# Antibody mutations at a charged surface of a Rieske domain-containing protein

A surface that mixes acidic, basic and nonpolar side chains is a demanding one to bind. A partner must cover the nonpolar groups while replacing the water around neighbouring charges of both signs. Here an antibody Fv faces such a site on a Rieske domain-containing protein from Actinomycetes. All structures and changes in binding are computed, not measured.

Target sequence: MLVLSFAVSGAGNCVTVEDMPYVYARSRLGSFVLPARCPHRGGPLHLATVEPDRARLVCPWHERASSVRRALSSGVPVVRNGNRATAVFPHEAGTPHHLTHRPLSADLAGKTLEDRS

Starting Fv: VH: EVQLVQSGAEVKKPGASVKVSCKASGYTFTNFVIHWVRQAPGQGLEWIGGIHPEESLTKYRQKFQGRVTMTADTSTSTVYMELSSLRSEDTAVYYCARKGRNVDSGNLIQALAVWGQGTLVTVSS VL: DVQVTQSPSSLSASVGDRVTITCRSSQSLVDDDGYLYLSWYLHKPGKAPQLLIYEASTRASGVPDRFSGSGSGTDFTLTISSLQPEDFATYYCMQLFGEPITFGQGTKVEIK

A model of the two together, with the target as the first chain:
């Protein structure tokens, strides 16, 4: 198991494990570790809109929607303390990883509806 | 109100380039992809590509790959589309467009709800 | 690429007529949650396209209720129940299920 600590927002908020970038998403439907790549065409899922009525993540390029329920059930355990998240990835210890920054959409950064207009 | 305002008409010769601007207002510029769509005389609507201003992420329709460049200036909330190596077939009205959003729910409307007024680009010898 | 094809290419009609336009997709436009990635636009010369219908059947804000959309999967219909003078225009369907985004070839509705 690979245990990583990274920022919730700002610098170091994206941890890339074997070329898959991950962020800590804070949505109206819950908080979870989110792969920042859309599963169909690799679009920027970290910029998705959350549709609370349908429990969906909609990539801005909109090839197809992703389920918030499936993202929550992906099984990446995470705890948050302030601006830090600690997550347990299903990788071997010593797996290559690095930290970068990815801006998050308002829906994934814990912002209100007024910030989205 | 949400608005997209485009630059004025252009007349170009074959082989030149054109750069059309699209200034956004009334919303958070970095939250939405700006799409570009054109219509040549007597033809239908054709998607060219789009740009997400956050990180300047672009996608282009394959037929324009290598000739089109889209950029965004967040300080002015403006997107630019540049088309190079112009041909007479590139004569068209060029539109920028954005998806809609339901203000109450915040849900994205899966359609191009907001359009610029259009920019006529004429390519003639 | 996902292709969408409209029928008819043009039609002539009088004010008050019921008009029906069809759009067929080369593949299904419905996702696993039942979302339909088909929209309809009205386009007049010298004006920007105007969104009429999204998600196959939902009217956009401010669109009169004489416009309705229906269909699922690959077959979709736009209906204008009683044509008005301002409705003479070209109509396009558009799919957003896949990239590239594609439009139908258009249906021109002309005054008889």

Binder residues carry the prefix H: (heavy chain) or L: (light chain), and target residues have none. Numbering is sequential along each chain. Each design is made from and compared with the reference, the best design so far, which is initially the starting Fv.

## 1. H:K59N/H:D104L

The predicted effect of H:K59N/H:D104L is weaker binding. The mutations remove a positive charge from CDR-H2 and a negative one from CDR-H3. Neither this design nor the reference can be placed reliably on the target, so contacts offer no explanation.

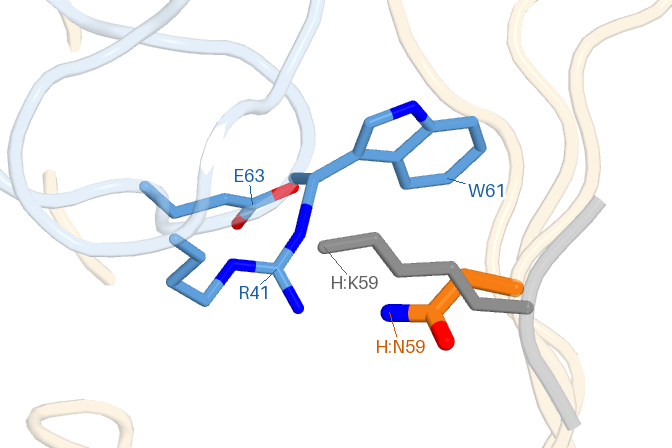
H:K59N is shown with the old side chain in gray, the new one in orange, and target residues R41, W61 and E63 in blue. Throughout, dashed lines are the polar contacts of just the one model drawn; the text counts only contacts that most of the models share.

## 2. H:V33W

Carrying H:V33W, the Fv is expected to bind worse than the reference. An indole may be too bulky for this CDR-H1 position, although both poses are too uncertain to confirm crowding.

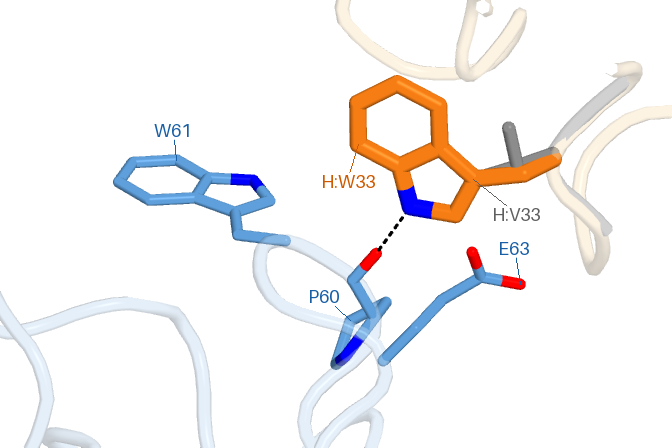
H:V33W is shown near target P60, W61 and E63, with the old binder superimposed on the new pose.

## 3. H:E54L/H:S105T

Predicted affinity for H:E54L/H:S105T is improved, and the complex now adopts a credible pose. In CDR-H2, H:L54 rests against target L47, P103 and L104, a nonpolar patch that plausibly suits leucine better than a carboxylate. In CDR-H3, H:T105 lies against D53. Their contributions cannot be separated, and both are carried forward in the new reference.

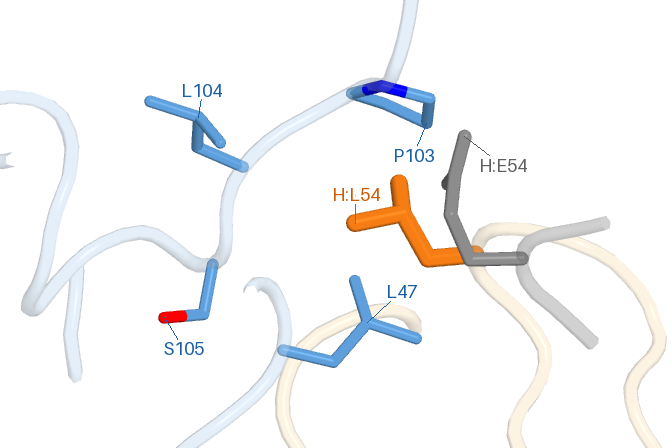
H:E54L is shown with target L47, P103, L104 and S105.

## 4. H:T58I

The computed effect of H:T58I on binding, judged against the reference, is a large reduction. H:T58 in CDR-H2 only grazes target W61, yet the mutant has no dependable pose. So marginal a contact does not explain the loss; the hydroxyl may instead support the loop's conformation.

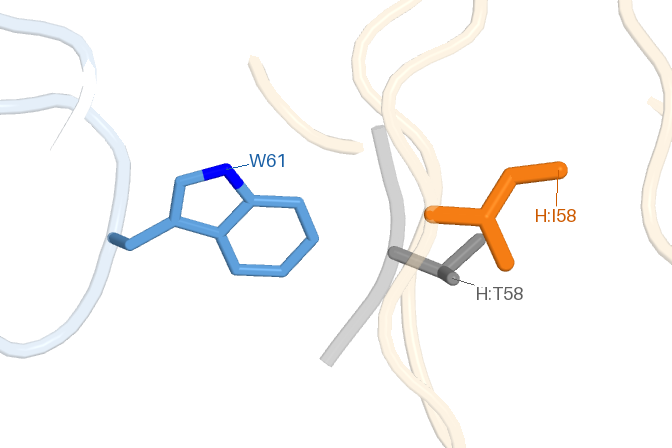
H:T58I is shown with target W61.

## 5. H:E55S/L:D33S

When introduced into the reference, H:E55S/L:D33S is predicted to impair binding. H:E55 in CDR-H2 hydrogen-bonds to target H46 and lies against P103, whereas L:D33 in CDR-L1 only brushes R56. Serine may be too short to reach H46, but the mutant's pose is uncertain and either mutation could contribute.

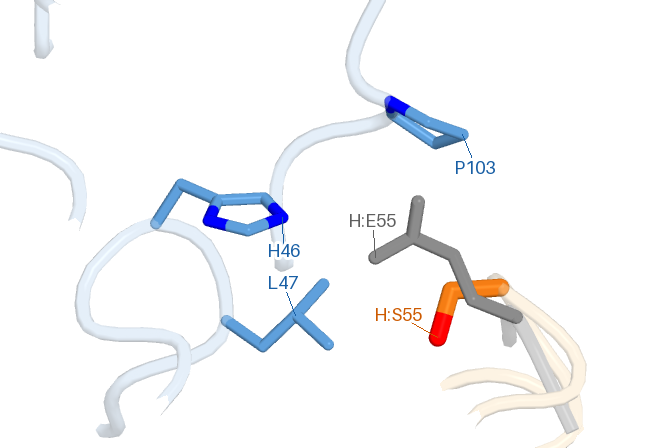
H:E55S is shown with target H46, L47 and P103.

## 6. H:F32W/H:R101G

With H:F32W/H:R101G, modelled binding becomes much weaker, and no reliable pose remains. H:R101 in CDR-H3 forms a salt bridge with target D107 and hydrogen-bonds to the backbone of V50 and R116, despite the latter's positive charge. Glycine cannot supply these side-chain interactions and may loosen the loop. Enlarging H:F32, which skims R116 and S117 from CDR-H1, may add to the cost.

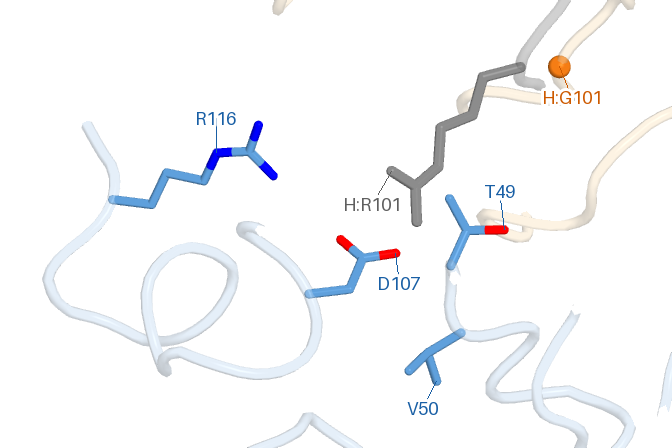
H:R101G is shown with target T49, V50, D107 and R116.

## 7. L:D31R

Carrying L:D31R, the Fv is predicted to bind much like the reference. This CDR-L1 position trades a salt bridge with target R56 for a hydrogen bond to the H62 backbone and packing against R64. Elsewhere, H:T28 and H:N31 exchange bonds to the D115 backbone for contacts around A106 and D107, and H:R101 loses its bond to the R116 backbone. Gains and losses appear to balance, and the mutation is not kept.

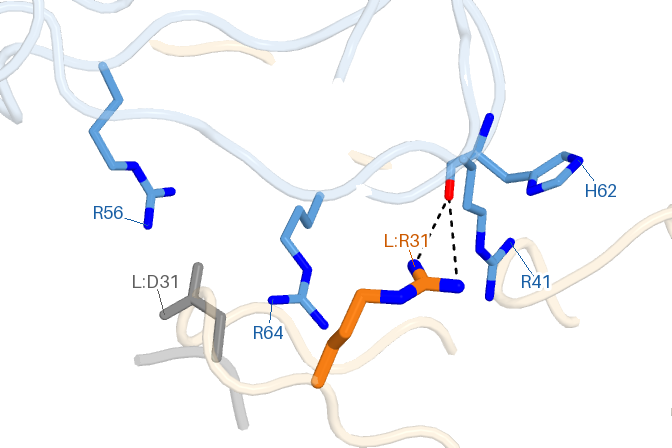
L:D31R is shown with target R41, R56, H62 and R64.

## 8. H:N31F/L:Y37T

Computed affinity for H:N31F/L:Y37T is essentially unaltered. In CDR-H1, hydrogen bonds to the backbone of target D115 and R116 give way to phenyl packing against A106 and R116. In CDR-L1, L:Y37 hydrogen-bonds to R56 and the E63 backbone and leans on E63, whereas threonine makes no persistent contact. H:V33 also loses contact with P60. The new packing may offset these losses, or the lost contacts may be worth little. The reference stands.

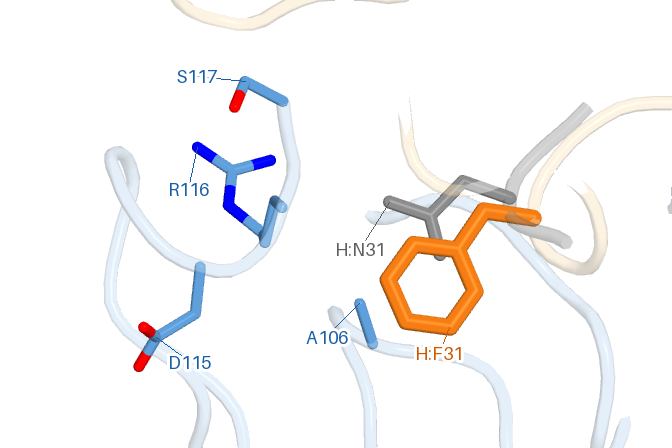
H:N31F is shown with target A106, D115, R116 and S117.

## 9. L:L96I/L:F97Y

Relative to the reference, the predicted effect of L:L96I/L:F97Y is a reduction in binding. In CDR-L3, L:L96 sits against target E63, a contact that isoleucine does not maintain, perhaps because it branches closer to the backbone. Position L:97 stays peripheral, grazing H62 and R64 instead of E63. Neither mutation is tested alone.

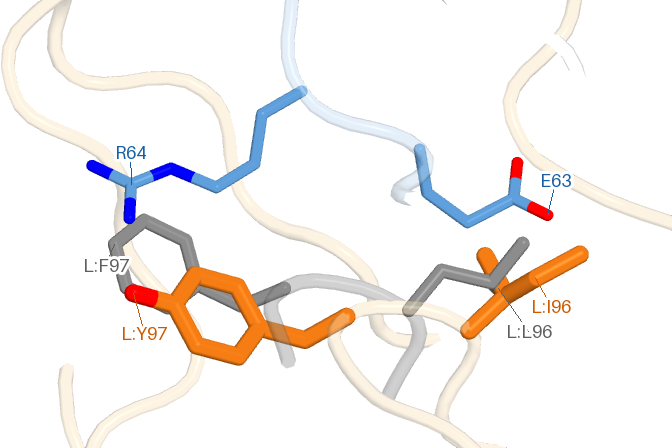
L:L96I and L:F97Y are shown with target E63 and R64.

## 10. H:E55R

Introduced alone, H:E55R is expected to impair binding severely. The glutamate that bonds to target H46 and contacts P103 becomes a longer, positive side chain, and the pose becomes unreliable. This suggests that H46 needs a hydrogen-bond acceptor, a role that the guanidinium group cannot fill.

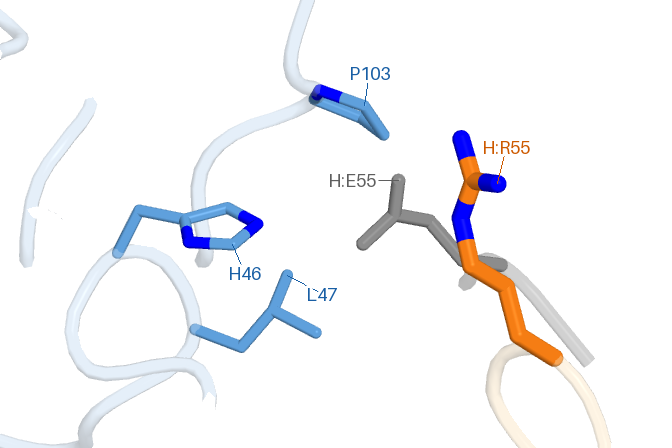
H:E55R is shown with target H46, L47 and P103.

## 11. H:E55V/H:T105H

The expected effect of H:E55V/H:T105H is weaker binding. Valine's side chain cannot hydrogen-bond to target H46, which fits the preference for glutamate suggested by the serine and arginine designs. Histidine might also fit less well than H:T105 against D53. With paired mutations and an uncertain pose, the cause remains open.

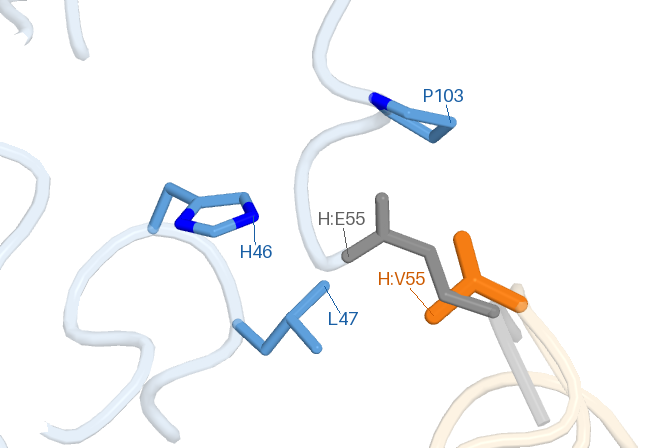
H:E55V is shown with target H46, L47 and P103.

## 12. L:Y37K

Carrying L:Y37K, the Fv is predicted to bind better than the reference. The contacts do not explain this: tyrosine's interactions with target R56 and E63 disappear, and lysine sits near the like-charged R56. Attraction to nearby E63 may compensate, something the uncharged threonine of design 8 cannot offer. This design becomes the reference.

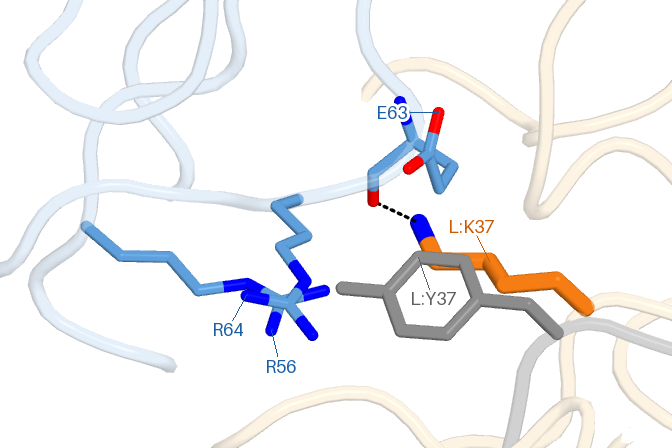
L:Y37K is shown with target R56, E63 and R64.

## 13. L:Y35T/L:F97Q

Modelled affinity for L:Y35T/L:F97Q is compromised. L:Y35 in CDR-L1 hydrogen-bonds to target R54 and lies against both R54 and R56, which threonine scarcely reaches. Position L:97 remains marginal. L:D31 also loses its salt bridge with R56. New packing of L:D31 on R64 and H:R101 on R116, and the separation of L:K37 from R56, apparently do not compensate. Loss of the L:Y35 ring is a plausible cause, though it is not isolated.

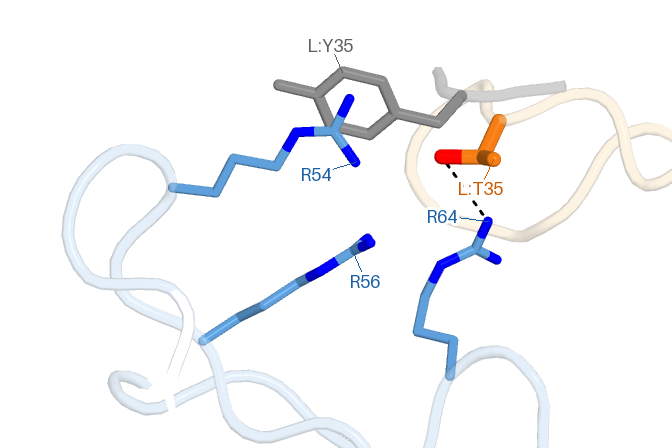
L:Y35T is shown with target R54, R56 and R64.

## 14. H:Q110H

The computed effect of H:Q110H on binding is an improvement over the reference. Glutamine at this CDR-H3 position only skims target E51 and V58. Histidine hydrogen-bonds to E51 and E63 and nestles against V58 and E63, suggesting that a compact polar ring suits the space between the two acids. Elsewhere, contacts form with V50, L104 and A106, while hydrogen bonds from H:T28 to the S117 backbone and from H:N107 to D53 are lost. The mutation is carried forward.

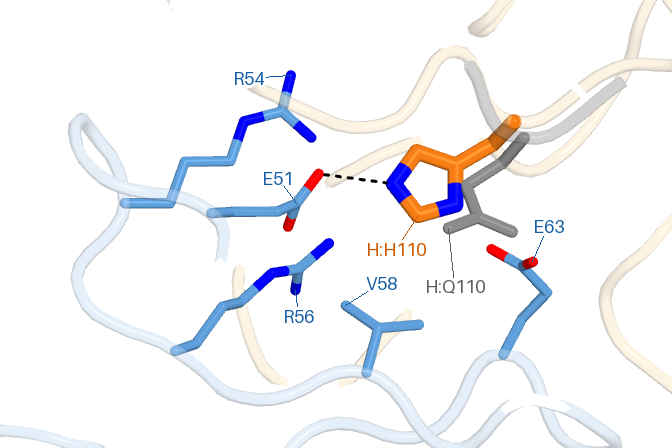
H:Q110H is shown with target E51, R54, R56, V58 and E63.

## 15. H:N107T

When introduced into this reference, H:N107T is predicted to impair binding. H:N107 in CDR-H3 contacts target E51 and R54 and hydrogen-bonds to the D53 backbone. Threonine bonds to D53 and still meets R54, but no longer E51. H:H110 also loses its packing against E63. These losses may outweigh a new contact between L:E99 and W61.

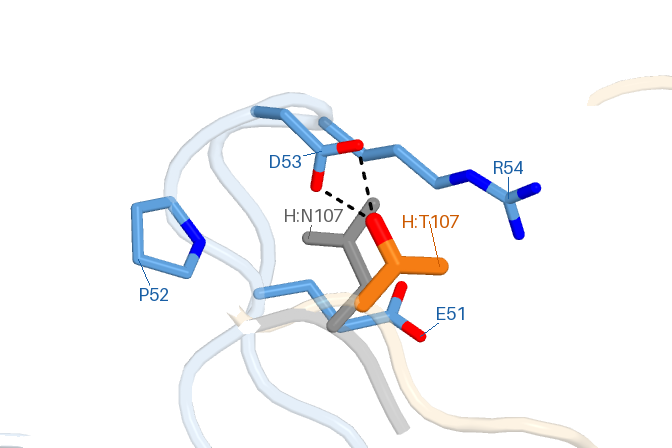
H:N107T is shown with target E51, P52, D53 and R54.

## 16. H:N107P

With H:N107P, predicted binding becomes much weaker, and the Fv cannot be placed with confidence. Proline lacks the side-chain amide that bonds to the target D53 backbone, and its ring may distort CDR-H3. Like threonine, it points to a preference for asparagine's shape and polarity.

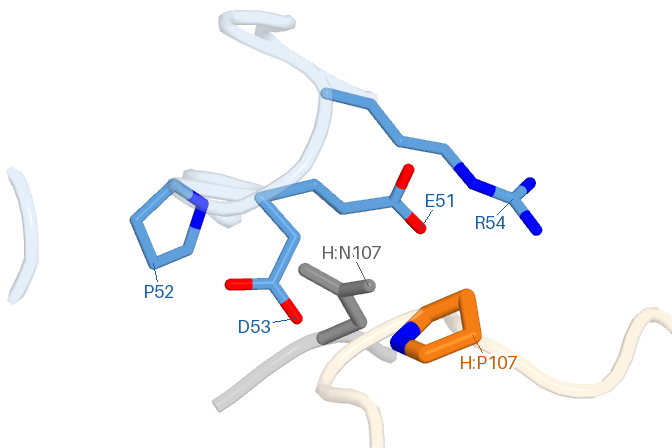
H:N107P is shown with target E51, P52, D53 and R54.

## The resulting Fv

The best design is design 14, which carries H:E54L/H:S105T/H:Q110H/L:Y37K. It is predicted to bind far better than the starting Fv, and its interface is modelled with moderate confidence. In this model L:K37 forms a salt bridge with target E63, supporting the attraction proposed above.

Final Fv: VH: EVQLVQSGAEVKKPGASVKVSCKASGYTFTNFVIHWVRQAPGQGLEWIGGIHPLESLTKYRQKFQGRVTMTADTSTSTVYMELSSLRSEDTAVYYCARKGRNVDTGNLIHALAVWGQGTLVTVSS VL: DVQVTQSPSSLSASVGDRVTITCRSSQSLVDDDGYLKLSWYLHKPGKAPQLLIYEASTRASGVPDRFSGSGSGTDFTLTISSLQPEDFATYYCMQLFGEPITFGQGTKVEIK

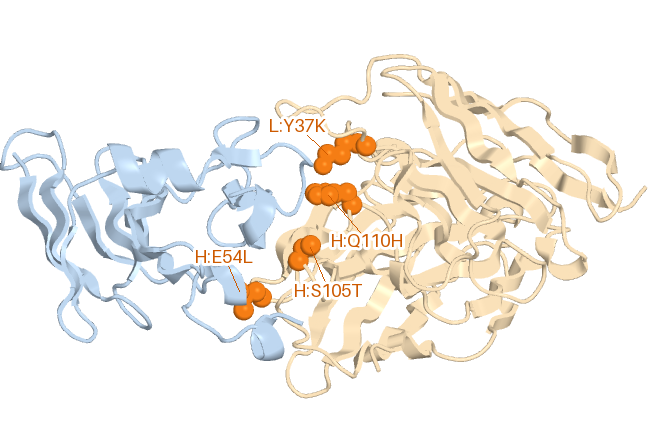
The whole complex is shown with the target in pale blue, the binder in pale orange, and side chains that differ from the start as orange spheres.

## What this target wants from a binder

In CDR-H2, the predictions favor a nonpolar H:L54 against target L47, P103 and L104, beside an acidic H:E55 that reaches H46. In CDR-H3, they favor a basic H:R101 at D107, the amide of H:N107 at the D53 backbone, and the polar ring of H:H110 between E51 and E63.

The favored design also meets E63 with the positive charges of H:K99 and L:K37 and the nonpolar side chain of L:L96. Target R54, R56 and R64 pair with the acidic L:D31, L:D32, L:D33 and L:E55, while the aromatic L:Y35 covers R54 and R56. Position L:31 also tolerates arginine.

The predictions argue against arginine at H:55, isoleucine at H:58, threonine or proline at H:107 and, in the starting Fv, tryptophan at H:33. Paired mutations suggest, less directly, that H:E55, H:R101 and L:Y35 should not be shortened.